Engineer: What is the target, and which two sequences are we starting from?

Analyst: The target is a bacterial protein of the SRPBCC family, a fold known for enclosing a greasy cavity, and the sequence may be just one domain of it. The binder is a nanobody. Residues are numbered sequentially along each chain, not by an antibody scheme.
Target sequence: MSIHFEHSILVPQSPDDVFATLDDFSATPKWLERCTGIEKLEPGPNSEGQALRYSYLEHGRAGVMEGRISVREPGRRLSMIYVDKMMQVTVDFRMALHNDGTELTHAVTIEPKTFFARLFSPMLRRQLPKQTVGAMEKLRGYLASISMKA
Starting nanobody: QVQLVESGGGLVQAGGSLRLSCAASGRTDSIYANGWFRQAPGKERESVAAINLRTGETHYADSVKGRFTISRDNSKNTVYLQMNSLKPEDTAVYYCAAFRNLVLFGLNASAYWGQGTQVTVSS

The two are predicted to dock like this:
């Protein structure tokens, strides 16, 4: 059974500026809690199929998920899929022009891969909305901070 | 930290029974769920049974349903796997796993593993 949640916010930055921030994986740890890095495993410009390594720290323990860019439509959509032995996580961002700013929609889908992982579905269903909303508020603050310096 | 020690493995004739134990020590109040896994020679590790320690909910691999039972003794911080009607195909090293509370990207990192105990079922 998959677990899905999406959340939308309005930000004053343009869709191109929002996309550029999300497309800069070196900046992700500055706004996404628990993320310690996203490494590109192949050189060159970002493109669909770009292999990624997502690193995180949780309760003092480091971990890694393998991933890739699954959708990349500059100024409109950026999506990544991350996997480990227990689950697949799809991270999706959609941007639409709203007045002079952006309506930013973030969707997260979790697919447990083992029956052992499915035991945790009730906890994941409870936590995913909280973490998704929290991440979006951190991203809002980050976008504001870099726009003021420009 | 959580340490897990499996015991109760051994050699048994087909149709026999064994009871595996998994004793937990350390910060055991943080454990949310336990599972049993097994690995036969030349095969990948597979899930056998799991128990949610908060709800008591259990799950089993199809190959062991009706023959194996996972349970817990709260007073001893010990999880058991009762294995009945054993078959040669059940021969493997059996591993206990313990899971702390989960976060989105932390499921695999939250697990603690024991060293394993050998189960051999002769025909």
């Amino acid at each position: 059974m998959s677990i899905h949640f999406e959340h939308s916010i309005l930000v004053p930055q343009s869709p191109d500026d929002v996309f550029a921030t999300l497309d800069d994986f070196s900046a992700t740890p500055k706004w996404l809690e628990r993320c310690t890095g996203i490494e590109k495993l192949e050189p060159g410009p970002n493109s669909e199929g770009q292999a990624l390594r997502y690193s995180y720290l949780e309760h003092g323990r480091a971990g890694v998920m393998e991933g890739r860019i699954s959708v990349r439509e500059p100024g409109r959509r950026l999506s990544m899929i991350y996997v480990d032995k227990m689950m697949q996580v799809t991270v999706d961002f959609r941007m639409a022009l709203h007045n002079d700013g952006t309506e930013l929609t973030h969707a997260v889908t979790i697919e447990p891969k083992t029956f052992f992982a499915r035991l945790f579905s009730p906890m994941l269903r409870r936590q995913l909305p909280k973490q998704t909303v929290g991440a979006m508020e951190k991203l809002r603050g980050y976008l504001a901070s870099i726009s003021m310096k420009a | 930290q959580v340490q897990l020690v499996e015991s109760g493995g051994g050699l048994v004739q087909a149709g026999g029974s064994l009871r595996l134990s998994c004793a937990a020590s350390g910060r055991t109040d943080s454990i949310y769920a336990n599972g049993w896994f097994r690995q036969a020679p030349g095969k990948e590790r597979e899930s056998v049974a799991a128990i949610n320690l908060r709800t008591g909910e259990t799950h089993y691999a199809d190959s062991v349903k009706g023959r194996f039972t996972i349970s817990r003794d709260n007073s001893k911080n010990t999880v058991y796997l009762q294995m009945n009607s054993l078959k040669p195909e059940d021969t493997a090293v059996y591993y206990c796993a313990a899971f702390r509370n989960l976060v989105l990207f932390g499921l695999n990192a939250s697990a603690y593993w024991g060293q394993g105990t050998q189960v051999t079922v002769s025909s």

Engineer: What does the site look like?

Analyst: One side is a largely greasy stretch running through target F115, F116, L119, F120, M123 and L124, with Q127, L128 and Q131 further along. Facing it are strands carrying M65, M87 and V89, and the rim is more polar, with E58, R61, D84 and K85. Every pose and every ranking we discuss is a computed prediction; no one has measured binding here. The starting nanobody has no pose the modelling can trust, and it is the first current lead.

Engineer: Begin with CDR2, I to F at position 51. Tag the mutant: better, worse or tie?

Analyst: Tie, by prediction. Neither I51 nor F51 comes with a trustworthy placement on the target, so contacts can't explain the result. The mutation swaps one greasy side chain for a larger, aromatic one. The current lead stays as it is.

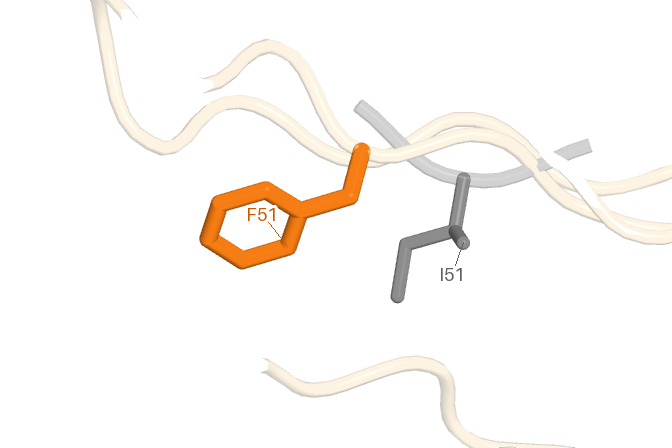
Close-up of I51F, old side chain gray and new one orange; target residues are blue where drawn, but none is close enough here. The close-ups each come from a single predicted structure, whose polar contacts are dashed; the text goes by what most predictions agree on, which may be fewer bonds.

Engineer: Now CDR3, G to E at position 106. If that mutation were made, would binding to the target suffer?

Analyst: No, it is predicted to hold steady. Glycine has no side chain, while glutamate brings length and a negative charge. The pose is unreliable before and after, so we can't say what that charge would meet. The starting nanobody remains the current lead.

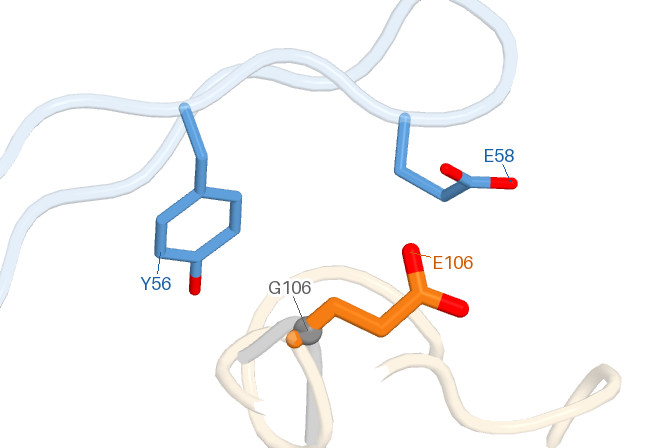
Close-up of G106E, with target residues Y56 and E58 drawn.

Engineer: Next door, F to W at position 105. Stronger binder, weaker binder or no change?

Analyst: No change is predicted. One large aromatic side chain replaces another, so the character of the position is kept. Again there is no dependable pose for either version, and the contacts offer no further explanation. The current lead is unchanged.

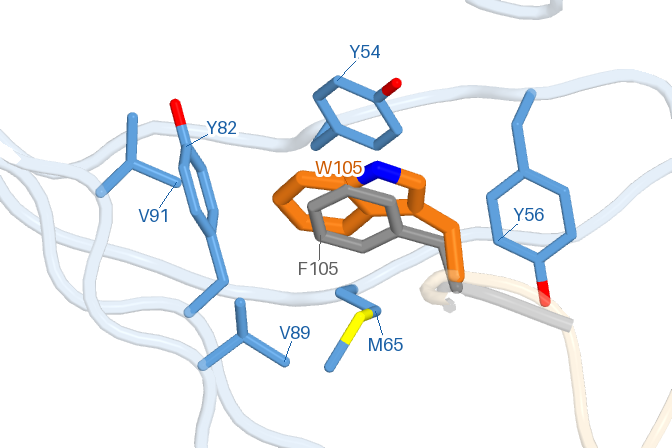
Close-up of F105W, with target residues Y54, Y56, M65, Y82, V89 and V91 drawn.

Engineer: Suppose L to G at position 102, also in CDR3, were introduced. What would happen to binding?

Analyst: It would likely improve, and the predicted gain is large. L102 had no reliable placement; with G102 the model settles on a confident pose. G102 itself only grazes target M123, Q127 and Q131, so the benefit hardly comes from its own contacts. A plausible inference is that removing leucine's bulk lets the rest of the loop fit. This mutant becomes the current lead.

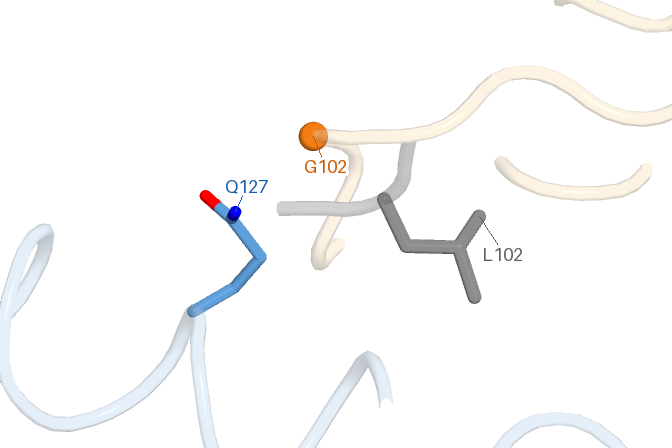
Close-up of L102G, the old binder laid onto the new pose, with target residue Q127 drawn.

Engineer: With a pose in hand, return to position 105 and try F to R. Better, worse or tie?

Analyst: Worse, and by a wide margin in the predictions. In the current lead, F105 rests against target M65 and V89, both greasy. With R105 the confident pose disappears. The likely reason is that a positive charge is a poor match for that nonpolar surface. The L102G design stays in front.

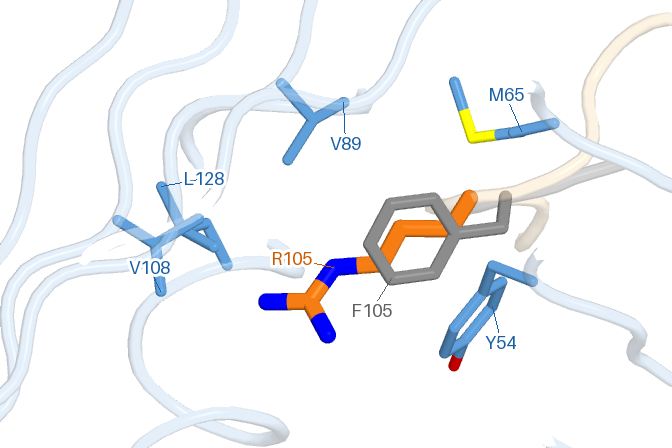
Close-up of F105R, with target residues Y54, M65, V89, V108 and L128 drawn.

Engineer: Move to CDR1, A to V at position 33. Would binding suffer?

Analyst: No, binding is predicted to improve. A33 touches target F120 alone, whereas V33 reaches F116, L119 and F120. Valine is a little larger and just as nonpolar, so it probably covers more of this greasy helix. There is a cost elsewhere: binder E44, in the framework, loses its salt bridge with target K85. The mutant still ranks higher and becomes the current lead.

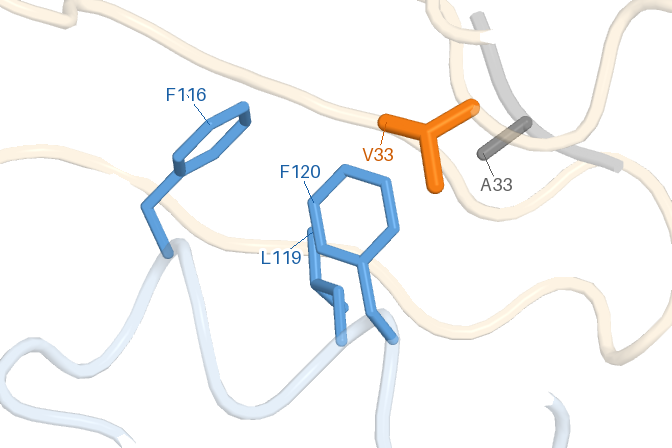
Close-up of A33V, with target residues F116, L119 and F120 drawn.

Engineer: Back in CDR3, N to D at position 108. Which bin: stronger, weaker or no change?

Analyst: No change, according to the predictions. N108 sits against target M86. D108 gives that up and forms a salt bridge with target K85, a natural pairing of opposite charges. Perhaps the new attraction merely pays for the lost packing. The current lead keeps N108.

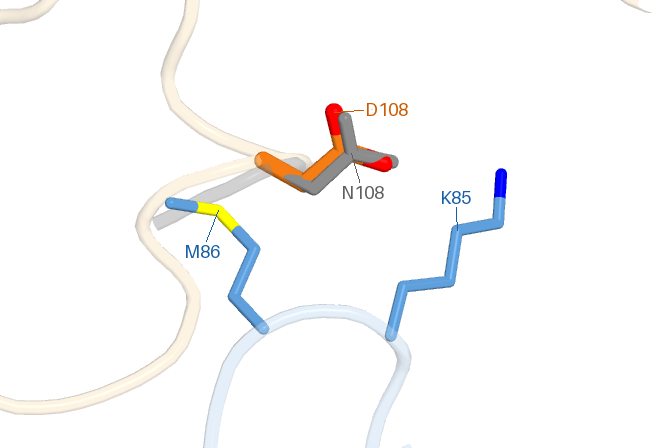
Close-up of N108D, with target residues K85 and M86 drawn.

Engineer: Valine is now in place at position 33. Suppose V to Y were introduced there. What would happen?

Analyst: Binding would probably weaken, and the predicted drop is large. V33 lies against target F116, L119 and F120; with Y33 no trustworthy pose remains. Tyrosine is aromatic, but it is much bulkier than valine, and the likeliest inference is that the space here is too small for it. V33 stays in the current lead.

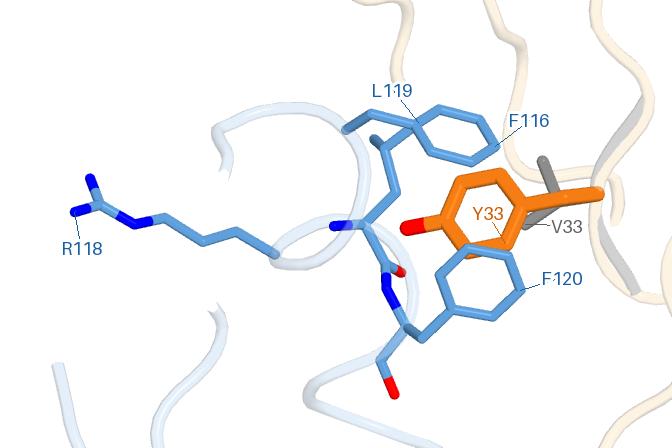
Close-up of V33Y, the mutant laid onto the earlier design's pose, with target residues F116, R118, L119 and F120 drawn.

Engineer: In CDR3 again, A to S at position 109. Better, worse or tie?

Analyst: Tie, as predicted. The backbone at position 109 hydrogen-bonds to target R61 with either residue. Serine adds a small polar group, but its side chain makes no new contact with the target. Nearby, binder N108 loses its packing on target M86. The current lead keeps A109.

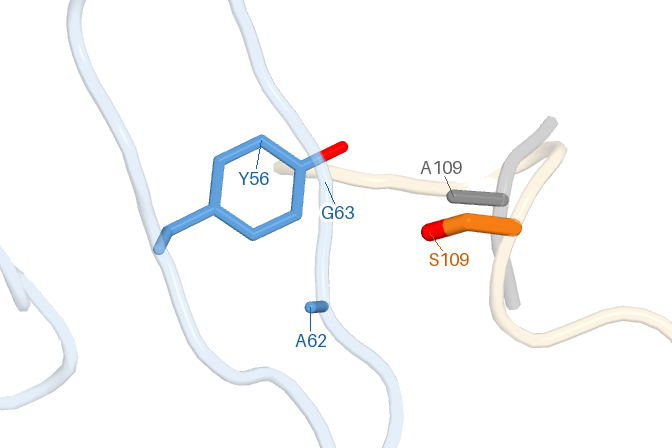
Close-up of A109S, with target residues Y56, A62 and G63 drawn.

Engineer: If L to H were made at position 107, would binding suffer?

Analyst: Yes, it is predicted to suffer badly. Oddly, H107 touches the same target residues as L107: M86, M87 and F120. Around it, binder F105 gains target Y56, and binder A109 and Y112 gain target R61, while N108 loses M86. Counting neighbors would therefore mislead. The probable problem is polarity, since histidine is a poorer companion than leucine for those greasy side chains. The current lead is unchanged.

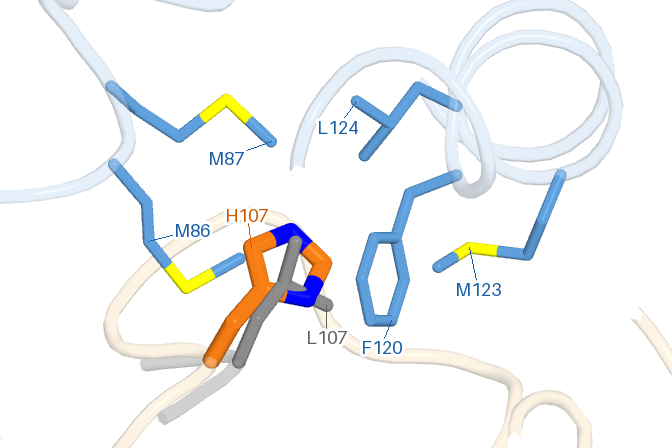
Close-up of L107H, with target residues M86, M87, F120, M123 and L124 drawn.

Engineer: Position 105 once more, this time F to M. Stronger binder, weaker binder or no change?

Analyst: No change is predicted. F105 packs against target V89 in the current lead; M105 shifts to target Y54 and M65. Methionine isn't aromatic, but it is large and nonpolar, which may be enough here. F105 is retained.

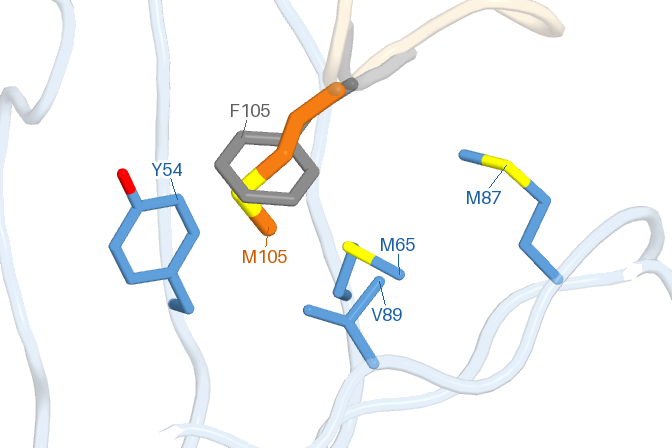
Close-up of F105M, with target residues Y54, M65, M87 and V89 drawn.

Engineer: Suppose S to K at position 110 were introduced. What would happen to binding?

Analyst: It would probably weaken, again by a large predicted margin. S110 only grazes target R61. K110 makes a backbone hydrogen bond to R61, but binder A109 loses its own, so one bond replaces another. Binder F105 also picks up target Y54. The likely harm is bringing lysine's positive charge close to the positive charge of R61. The current lead keeps S110.

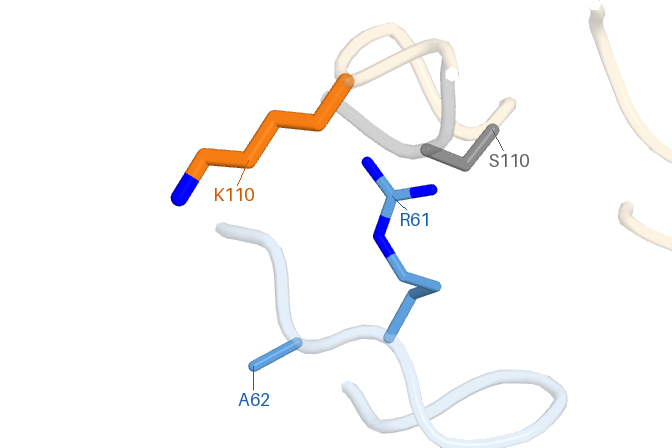
Close-up of S110K, the old binder laid onto the new pose, with target residues R61 and A62 drawn.

Engineer: Then L to H at position 104. Better, worse or tie?

Analyst: Worse, and heavily so in the predictions. L104 is surrounded by target I110, L124, Q127, L128 and Q131. H104 leaves them all and lands against target R34 and Y56. The loop shifts too: binder F105 gains target Y54, G106 gains a backbone hydrogen bond to target Y56, L107 gains target A117, and N108 loses target M86. Polar histidine seems a poor substitute for leucine in a mostly greasy pocket. L104 stays.

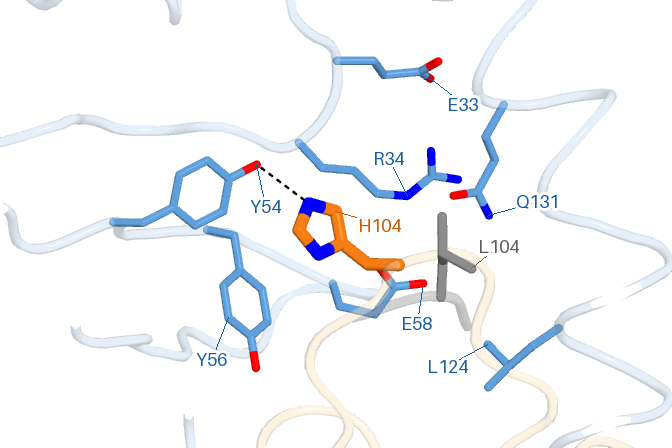
Close-up of L104H, with target residues E33, R34, Y54, Y56, E58, L124 and Q131 drawn.

Engineer: What about Y to A at position 112, near the end of CDR3? Would binding suffer?

Analyst: No, it is expected to hold steady. In the current lead Y112 makes only slight contact with target R61, and A112 does much the same. Losing the large aromatic ring costs little, probably because it was contributing little. The current lead carries on with Y112.

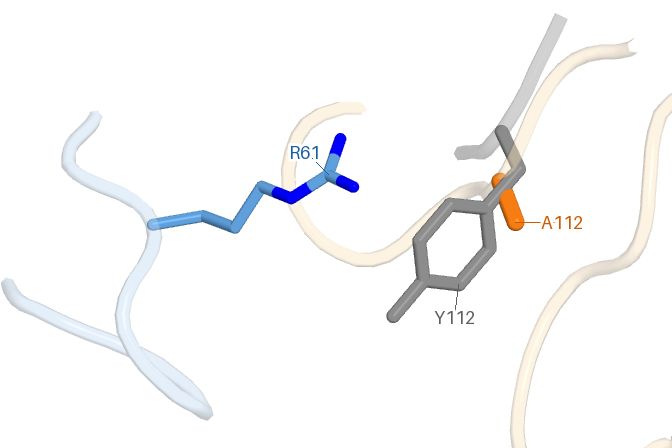
Close-up of Y112A, with target residue R61 drawn.

Engineer: Position 109 again, now A to N. Which of the three bins?

Analyst: Stronger binder, by prediction. The backbone hydrogen bond to target R61 survives, and the N109 side chain adds one to the backbone of target A62. Binder N108 also gains packing on target D84, and Y112 packs more fully on R61. Asparagine's longer polar side chain probably makes the difference, as serine gained no such bond. This mutant becomes the current lead.

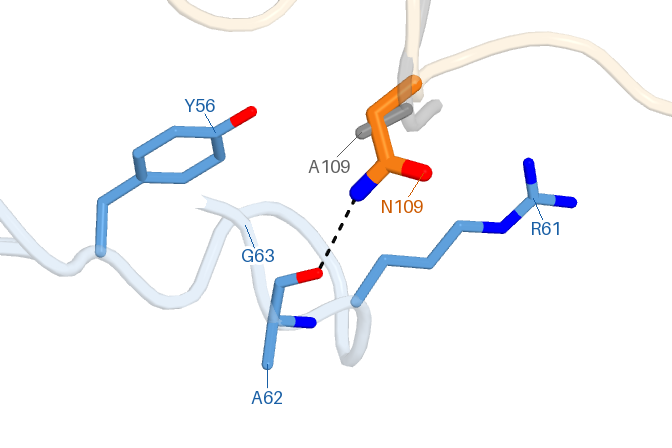
Close-up of A109N, with target residues Y56, R61, A62 and G63 drawn.

Engineer: Suppose G to M at position 106 were introduced into that design. What would happen?

Analyst: Its binding would likely weaken. G106 lightly touches target Y56 and D84; M106 only brushes E58. Binder V103 gains target H59, L104 gains a backbone hydrogen bond to E58, and F105 gains R34. Against that, L104 loses packing on L124, N108 loses D84, and Y112 loses R61. Methionine's bulk may be displacing the loop. The current lead keeps G106.

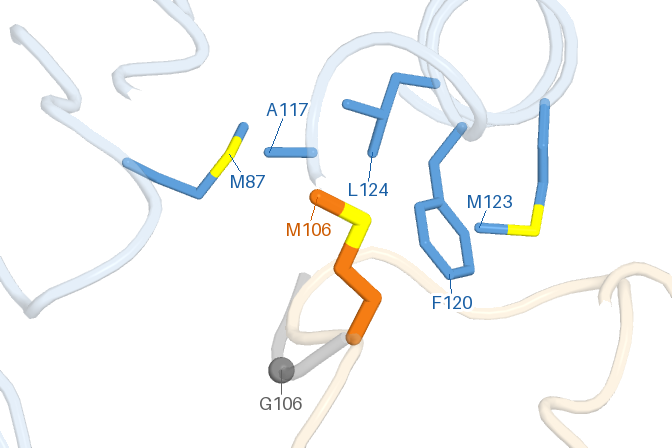
Close-up of G106M, the old binder laid onto the new pose, with target residues M87, A117, F120, M123 and L124 drawn.

Engineer: And in CDR2, A to G at position 50: better, worse or tie?

Analyst: A predicted tie. A50 packs on target F116, while G50 only skims F116 and L119. Binder S47 gains F115 and F116, and binder A61 gains F115, as binder H59 loses F116 and N108 loses D84. These small gains and losses may offset one another. A50 stays.

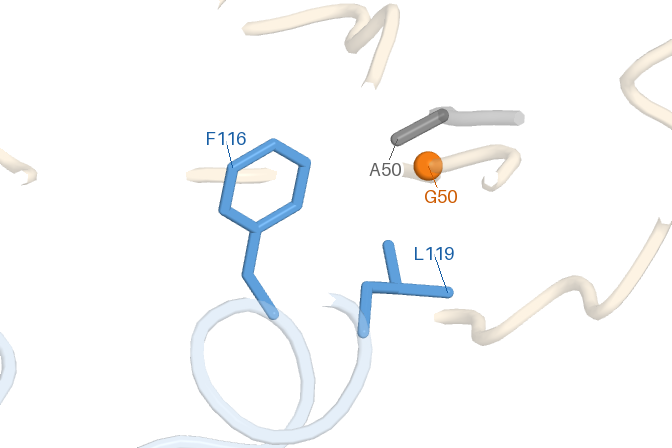
Close-up of A50G, with target residues F116 and L119 drawn.

Engineer: Which design finishes on top?

Analyst: The one carrying A33V, L102G and A109N. It is predicted to bind far better than the start, with a confident interface.
Final nanobody: QVQLVESGGGLVQAGGSLRLSCAASGRTDSIYVNGWFRQAPGKERESVAAINLRTGETHYADSVKGRFTISRDNSKNTVYLQMNSLKPEDTAVYYCAAFRNGVLFGLNNSAYWGQGTQVTVSS

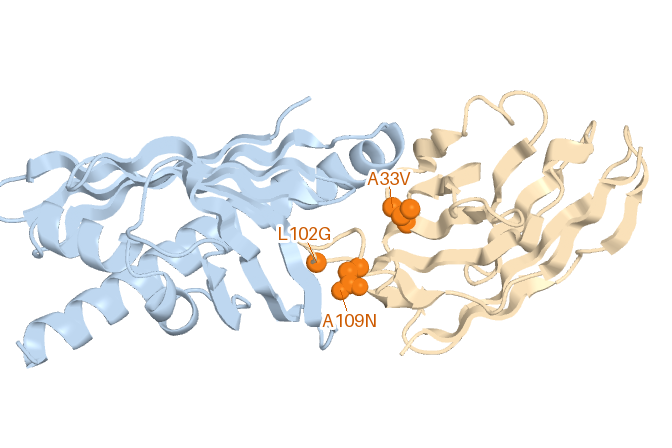
The whole final complex, target pale blue and binder pale orange, with the side chains that differ from the start shown as orange spheres.

Engineer: So what does this target want from a binder?

Analyst: The predictions favor a greasy core. Binder L104, among target I110, L124 and L128, and L107, against M86, M87, F120 and L124, should stay nonpolar; histidine fares badly at both. Position 105 tolerates F or M beside V89 but not R. W also ties there, though only in the start, without a reliable pose.

Along the target helix, position 33 favors a compact nonpolar side chain: V beats A, and Y is too much. Binder F37, A50 and H59 add packing there, and Y32 and N52 hydrogen-bond to the backbone of M123 and L119.

At the polar rim, position 109 favors N, which reaches the backbone of A62. Avoid placing a positive charge at position 110, near target R61. Position 108 accepts N or D.

Finally, leave the loop room. G is strongly favored over L at 102. At 106, G is favored over M, while E's tie came without a trustworthy pose, so that lesson is less certain. Y112 looked dispensable before N109 arrived, but it now packs on R61 and hasn't been retested.